The binder covered a surface of phosphoribosylglycinamide formyltransferase 1 made of two largely hydrophobic β-strands and the helices and loops around them. A strand of this 66-residue minibinder lay between the two, hydrogen-bonding to both backbones.

Target sequence: MEALIRHQMSRPCLHQTTLVVSNLASATGLQKAEAYGITTVITEVDASIPNPSERREEHERRLLTILNQHNIEAVILSGYMRILSPHFVAPWKGRLMNIHPSLLPNYPGAHAHRDALADGATVTGCTVHFVDEGVDTGQILAQREVDVFPEDDEHSLSERVKKIEHKLYPEVIDRFAAGEIEHH

Starting binder sequence: MLTADEERLLEEFERYLERKRRAGEPPDPAIPLAYREGLSSEMLNAHARRRGGPVRIAILPSRDAF

Backbone model:
């Protein structure tokens, strides 16, 4: 998040972060966004709804309403851990992006660094992709390689990959806003 | 205020993007970068205004700690 906002502030861009939405009032990302003067919204899941599917759909309806009220044109996931339903994804196809800390299709899912280390990989990376209804299966927009060293643990590898993510994601969003990327 | 040369360069960039969009082809990474290096802050702002302003983005950040 912060890397993208700093990129936008350090140079003229064809894109601007106008909203940060979190499902947790305690997220430190909200405080950082407010410090940059960016509008923040909190959309907590209504835990009083007992059915998990209804609870998720109710939350996603409020999220969609907020995005429309703020005239949002693209959504950027930054380490977002929640699975999005087809109901949410469908209106955002081709305008909803995520970054994953591996060279997809390698090491999809929540444990990319652990899995790369366990596999004895000597190269990993990050992948920016459109979000579809699958997990880490959307159209790949860009990838960047990152070396894995024998002495790496999960922390050292994740920090090295994160530095590359902070460069790659703003570059892809620049191209997206310039109309240089098509959704298949 | 854009000079006549800056206006011409911006128009060439916009035509290049439109050709790629119509052809269904991704832009060549080197060519968009070359245009971007030649475009000033004022030119990029003019492009955004022709579109109706910059693309408005929402970020959904990670959960920090539980």
């Amino acid at each position: 998040m912060e890397a993208l906002i700093r990129h936008q502030m350090s140079r003229p861009c064809l894109h601007q972060t106008t909203l940060v939405v979190s499902n947790l009032a305690s997220a430190t990302g909200l405080q950082k966004a407010e410090a940059y003067g960016i509008t923040t919204v909190i959309t907590e899941v209504d835990a009083s709804i007992p059915n998990p599917s209804e609870r998720r759909e109710e939350h996603e309806r409020r999220l969609l309403t907020i995005l429309n009220q703020h005239n949002i044109e693209a959504v950027i996931l930054s380490g977002y851990m929640r699975i999005l339903s087809p109901h949410f994804v469908a209106p955002w196809k081709g305008r909803l992006m995520n970054i994953h800390p591996s060279l997809l299709p390698n090491y999809p899912g929540a444990h990319a660094h652990r899995d790369a280390l366990a596999d004895g990989a000597t190269v990993t990376g990050c992948t920016v992709h459109f979000v579809d209804e699958g997990v880490d299966t959307g159209q790949i927009l860009a990838q960047r390689e990152v070396d894995v060293f024998p002495e790496d643990d999960e922390h050292s590898l994740s920090e090295r990959v994160k530095k590359i993510e902070h460069k790659l994601y703003p570059e892809v969003i620049d191209r997206f806003a310039a109309g240089e990327i098509e959704h298949h | 205020m854009l000079t006549a040369d800056e206006e011409r360069l911006l128009e060439e960039f916009e035509r290049y993007l439109e050709r790629k969009r119509r052809a269904g082809e991704p832009p060549d990474p080197a060519i968009p970068l070359a245009y971007r290096e030649g475009l000033s802050s004022e030119m990029l702002n003019a492009h955004a205004r022709r579109r109706g302003g910059p693309v408005r983005i929402a970020i959904l950040p990670s959960r920090d700690a539980f």

All structures were computed, and each effect reflects a prediction about the interface rather than a measurement. Each mutant was built on and compared with the reference, the best design so far.

## Mutant 1: Ile57 and Ser62

Leucine went in place of Ile57 and asparagine in place of Ser62. The strand isoleucine had touched target His15 and Ile76, and the loop serine target Ser78 and Gly79. The complex was predicted to form about as readily, so the reference stood. Leu57 added packing on target Gln16, and Asn62 a hydrogen bond to the Gly79 backbone, but these extra contacts brought no net gain.

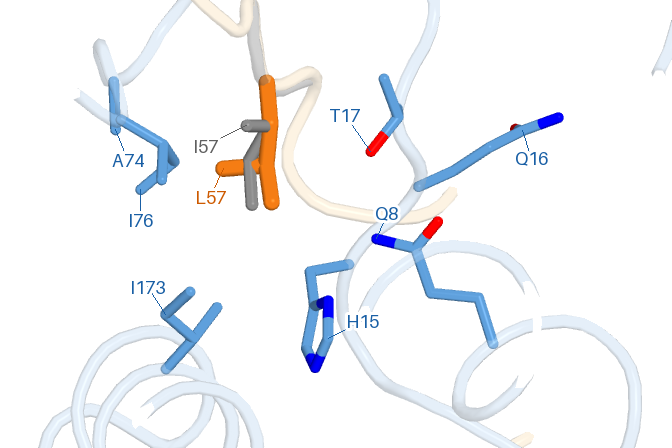
Leucine in place of Ile57 near target His15, Gln16 and Ile76, with the old side chain gray, the new one orange and target residues blue. These views use one predicted model apiece and draw its polar contacts as dashes; the text follows the consensus of the predictions, so the two can differ.

## Mutant 2: Ile57

Valine in place of Ile57 shortened the side chain resting on target His15 and Ile76. The predicted change in binding was essentially none, and isoleucine stayed. Val57 lost His15 but held Ile76 and the backbone pairing, suggesting that this position tolerated several aliphatic shapes.

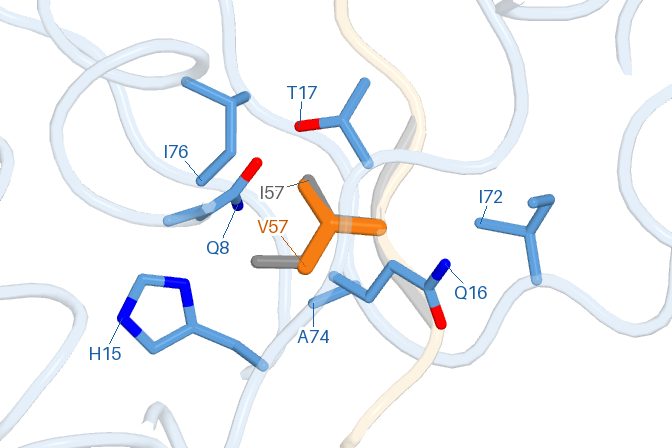
Valine in place of Ile57, near target His15, Gln16 and Ile76.

## Mutant 3: Arg21 and Ala58

Tyrosine replaced Arg21, a first-helix residue without lasting target contact, and methionine replaced Ala58, a strand residue facing target Leu19 and Ile72. Binding probably deteriorated, according to the prediction, and neither substitution was kept. The binder could not be placed reliably, leaving its contacts unknown. Methionine may have crowded the paired strands, though its effect was not isolated.

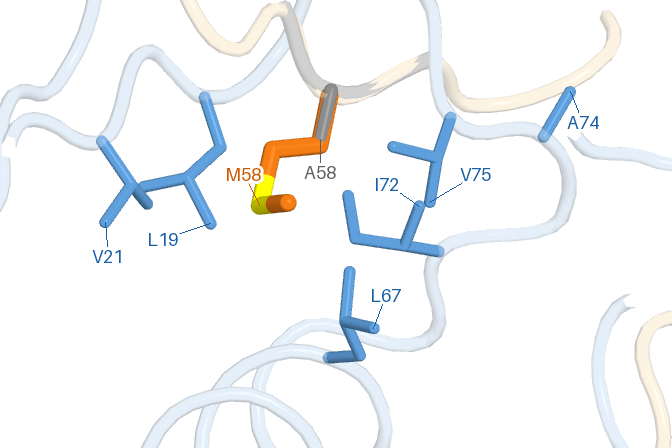
Methionine in place of Ala58, with target Leu19, Val21 and Ile72.

## Mutant 4: Leu17 and Ala58

Isoleucine replaced Leu17, off the interface in the first helix, and valine replaced Ala58, against target Leu19 and Ile72. Expected binding was on par with the reference, which remained. Val58 kept the backbone pairing and also reached target Val21, Leu67 and Val75, so there was apparently room for a small branched side chain.

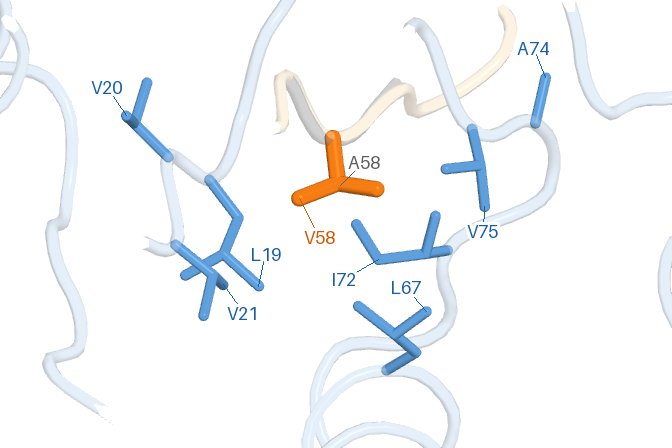
Valine in place of Ala58, among target Leu19, Val21, Leu67, Ile72 and Val75.

## Mutant 5: Pro54

Lysine went in place of Pro54, which lay just before the binder's strand and touched target Leu14, His15 and Gln16. Contact with the target was predicted to strengthen, and this mutant became the reference. Lys54 touched the same residues, but the binder shifted, bringing its Pro29 onto target Asn68 and its Ile31 onto target Glu73 and Pro91. With no salt bridge from lysine, the benefit may have come from releasing proline's backbone constraint.

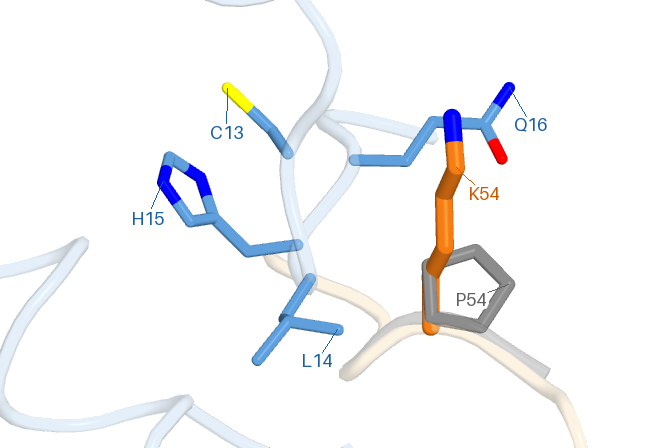
Lysine in place of Pro54, beside target Leu14, His15 and Gln16.

## Mutant 6: Glu42 and Asn45

In the third helix, aspartate replaced Glu42 and tryptophan replaced Asn45. The glutamate had sat against the like-charged target Glu182, while the asparagine had hydrogen-bonded to target Arg95 and the backbone of target Phe176. The complex was predicted to form less readily, and the pair was dropped. The binder moved, Asp42 made no consistent contact, and Trp45 rested on target Ala177. Trading hydrogen bonds for bulk plausibly contributed.

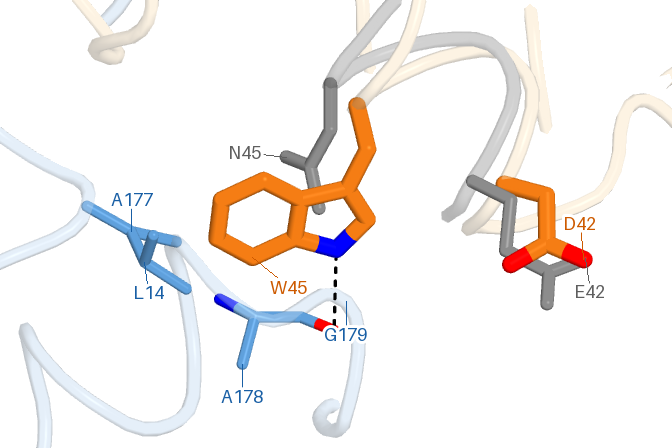
Tryptophan in place of Asn45 and aspartate in place of Glu42, with target Ala177, Ala178 and Gly179 and the old binder overlaid on the new pose.

## Mutant 7: Leu60 and Arg63

Lysine replaced Leu60, a strand residue nestled among target Val21, Leu63, Val75, Leu77 and Tyr80. Tyrosine replaced the binder's Arg63, which had grazed target Gly79. The computed change in binding was a decrease, so the reference held. In a shifted pose, Lys60 hydrogen-bonded to target Asn23 but lost much of the packing and the backbone bond to target Ser78, while Tyr63 met target Ala27. A charge in a hydrophobic pocket was the likelier cause.

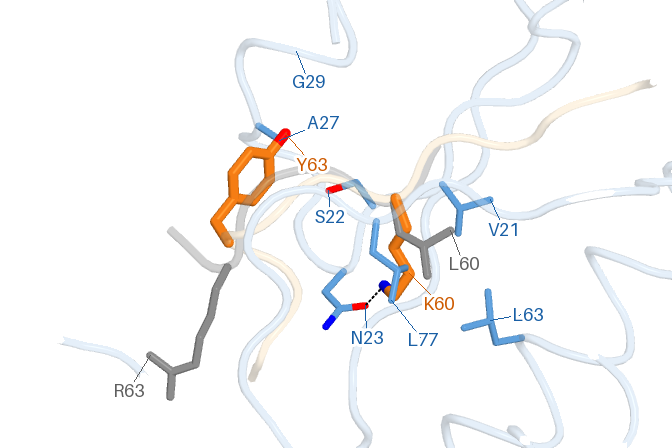
Lysine in place of Leu60 and tyrosine in place of Arg63, near target Asn23, Ala27, Leu63 and Leu77.

## Mutant 8: Leu44

Tryptophan went in place of Leu44, a third-helix residue leaning on target Arg95. Modelled binding deteriorated, and leucine stayed. Trp44 still met Arg95, but binder Pro29 and Ile31 lost contacts, and binder Arg36 came close to Arg95's positive charge. The large ring may have disturbed how the neighbouring helix sat.

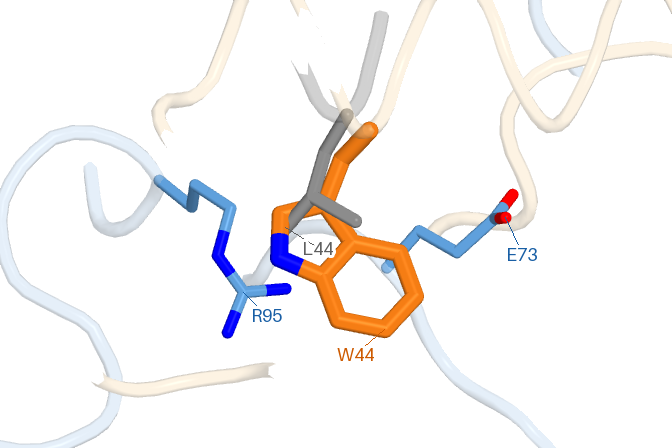
Tryptophan in place of Leu44, beside target Glu73 and Arg95.

## Mutant 9: Pro32 and Leu39

Valine replaced Pro32, which had touched target Asn68 from the second helix, and phenylalanine replaced Leu39, a loop residue with no regular target partner. Predicted affinity exceeded that of the reference, and both were carried forward.

Val32 made no lasting contact, and Phe39 only brushed target Arg95. However, binder Leu33 and Glu37 now met target Pro91, and the binder's Arg36 backbone bonded to Arg95, while its Pro29 and Ile31 contacts lapsed. The pair probably acted indirectly by reseating the helix.

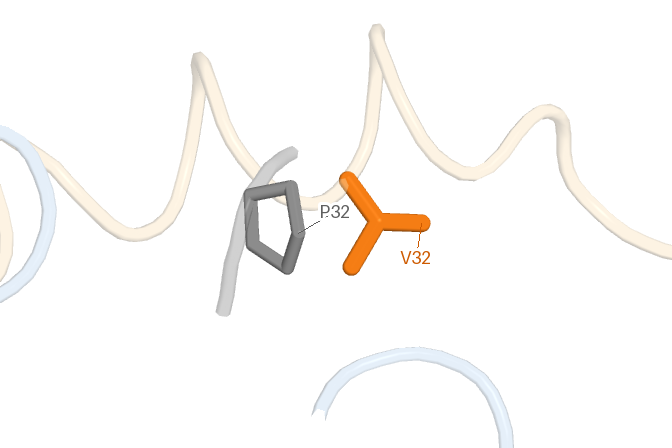
Valine in place of Pro32, with the old binder overlaid on the new pose and no target residue near enough to draw.

## Mutant 10: Glu37 and Glu42

Serine went in place of Glu37, which had touched target Pro91, and arginine in place of Glu42, which had touched target Gly179. The hold on the target was predicted to strengthen, making this the new reference. Both contacts survived, Arg42 formed a salt bridge with target Glu182, and binder Arg36 gained a hydrogen bond to target Asn71. Better charge matching was a likely reason, although neither substitution was tested alone.

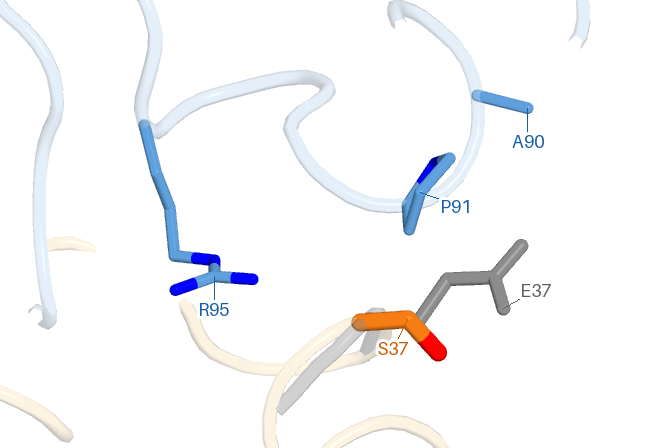
Serine in place of Glu37, near target Ala90, Pro91 and Arg95.

## Mutant 11: Pro29 and Arg56

Asparagine replaced Pro29, which had skimmed target Asn68. Leucine replaced Arg56, a strand residue that had touched target Thr18 and Asn71 and formed a salt bridge with target Glu73. Expected binding roughly matched the reference, and neither was adopted. Leu56 lost the bridge but kept its backbone bonds to target Glu73 and Ala74, Asn29 bonded to Asn68, and binder Arg36 swapped its Asn71 hydrogen bond for packing. Either the bridge was dispensable or gains offset losses.

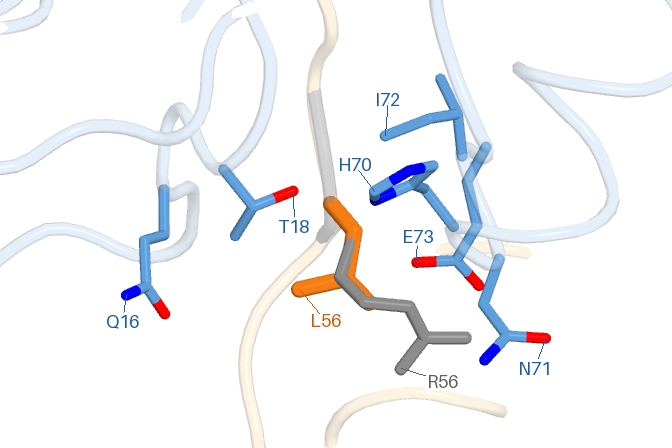
Leucine in place of Arg56, near target Thr18, Asn71 and Glu73.

## Mutant 12: Arg36 and Phe39

Alanine replaced Arg36, which had hydrogen-bonded to target Asn71 and, through its backbone, to target Arg95. Tyrosine replaced Phe39, which had brushed Arg95. The complex was predicted to form far less readily, and both were discarded. Ala36 kept only the backbone bond, while Tyr39 lightly touched target Lys93 and Arg95. Losing the arginine side chain seemed the likelier cause, though tyrosine could have contributed.

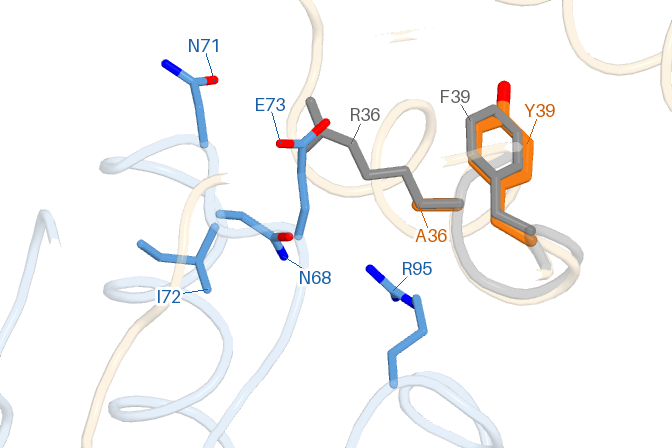
Alanine in place of Arg36 and tyrosine in place of Phe39, with target Asn71, Glu73 and Arg95.

## Mutant 13: Arg36 and Ala65

Proline replaced Arg36, the partner of target Asn71 and Arg95, and tyrosine replaced Ala65, which had no stable contact in the binder's tail. The computed change in binding was a large decrease, and the reference stood. Pro36 retained a backbone bond to Arg95 but lost Asn71, while Tyr65 reached target Asn23 and binder Val32 met target Asn68. Proline may have strained the helix, but a second steep fall without Arg36 pointed to the missing side chain.

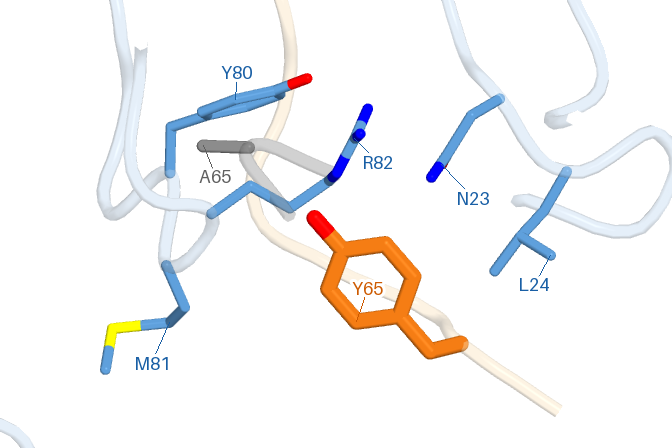
Tyrosine in place of Ala65, near target Asn23, Leu24 and Tyr80, with the old binder overlaid on the new pose.

## Mutant 14: Ile59

Arginine went in place of Ile59, a strand residue lying against target Met1, Leu4 and Thr17. Predicted binding persisted about unchanged, and isoleucine stayed. Arg59 touched target Met1 and Ile76 and kept its backbone pairing, although binder Leu60 lost its bond to target Ser78. Arginine's long aliphatic stem may have stood in for isoleucine.

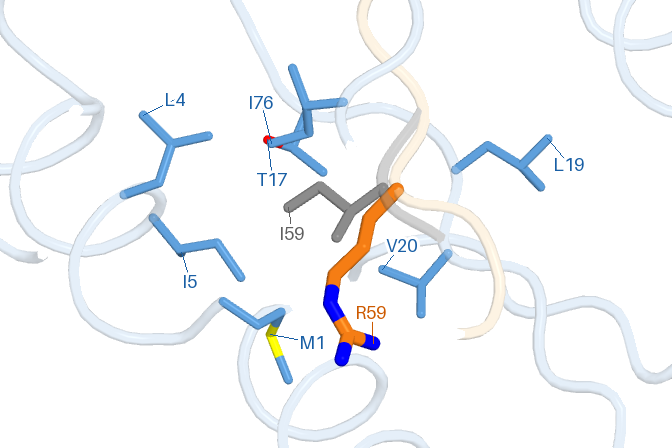
Arginine in place of Ile59, among target Met1, Leu4, Thr17 and Ile76.

## Mutant 15: Pro61

Leucine went in place of Pro61, which had made glancing contact with target Val21 and Ser78 at the strand's end. Modelled affinity about equalled that of the reference, which was retained. Leu61 touched target Met1, Val20, Ser22 and Gly29 and paired with the Val21 backbone. These contacts did not explain the absence of a gain.

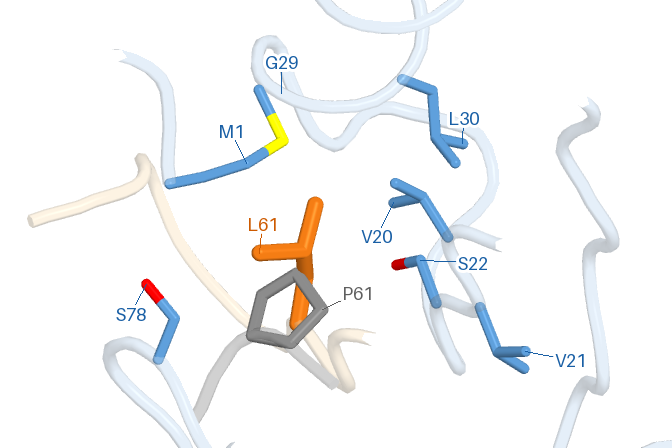
Leucine in place of Pro61, near target Met1, Val20, Ser22 and Gly29.

## The best design and what the target wants

Mutant 10 ranked highest, with predicted binding far better than the starting design's. It carried valine in place of Pro32, serine in place of Glu37, phenylalanine in place of Leu39, arginine in place of Glu42 and lysine in place of Pro54.

Final binder sequence: MLTADEERLLEEFERYLERKRRAGEPPDPAIVLAYRSGFSSRMLNAHARRRGGKVRIAILPSRDAF

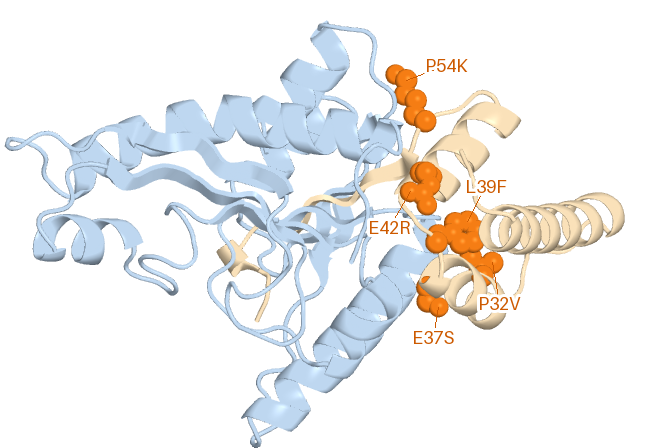
The whole final complex, with the target pale blue, the binder pale orange and side chains that differ from the start as orange spheres.

The predictions favored a binder strand paired with both target strands through residues 55 to 60, with an aliphatic side chain at 57, a small one at 58 and a hydrophobic one at 60. Positions 56, 59 and 61 tolerated change, but extra strand contacts earned nothing.

The predicted gains came outside the strand, from lysine rather than proline at binder position 54, Val32 together with Phe39, and Ser37 together with a positive Arg42 facing target Glu182. The predictions also favored keeping Arg36 beside target Asn71, leucine at 44 and a small polar residue at 45. They argued against tryptophan at 44 and, on the less certain evidence of paired substitutions, against tryptophan at 45, methionine at 58, lysine at 60 and, most strongly, removing Arg36.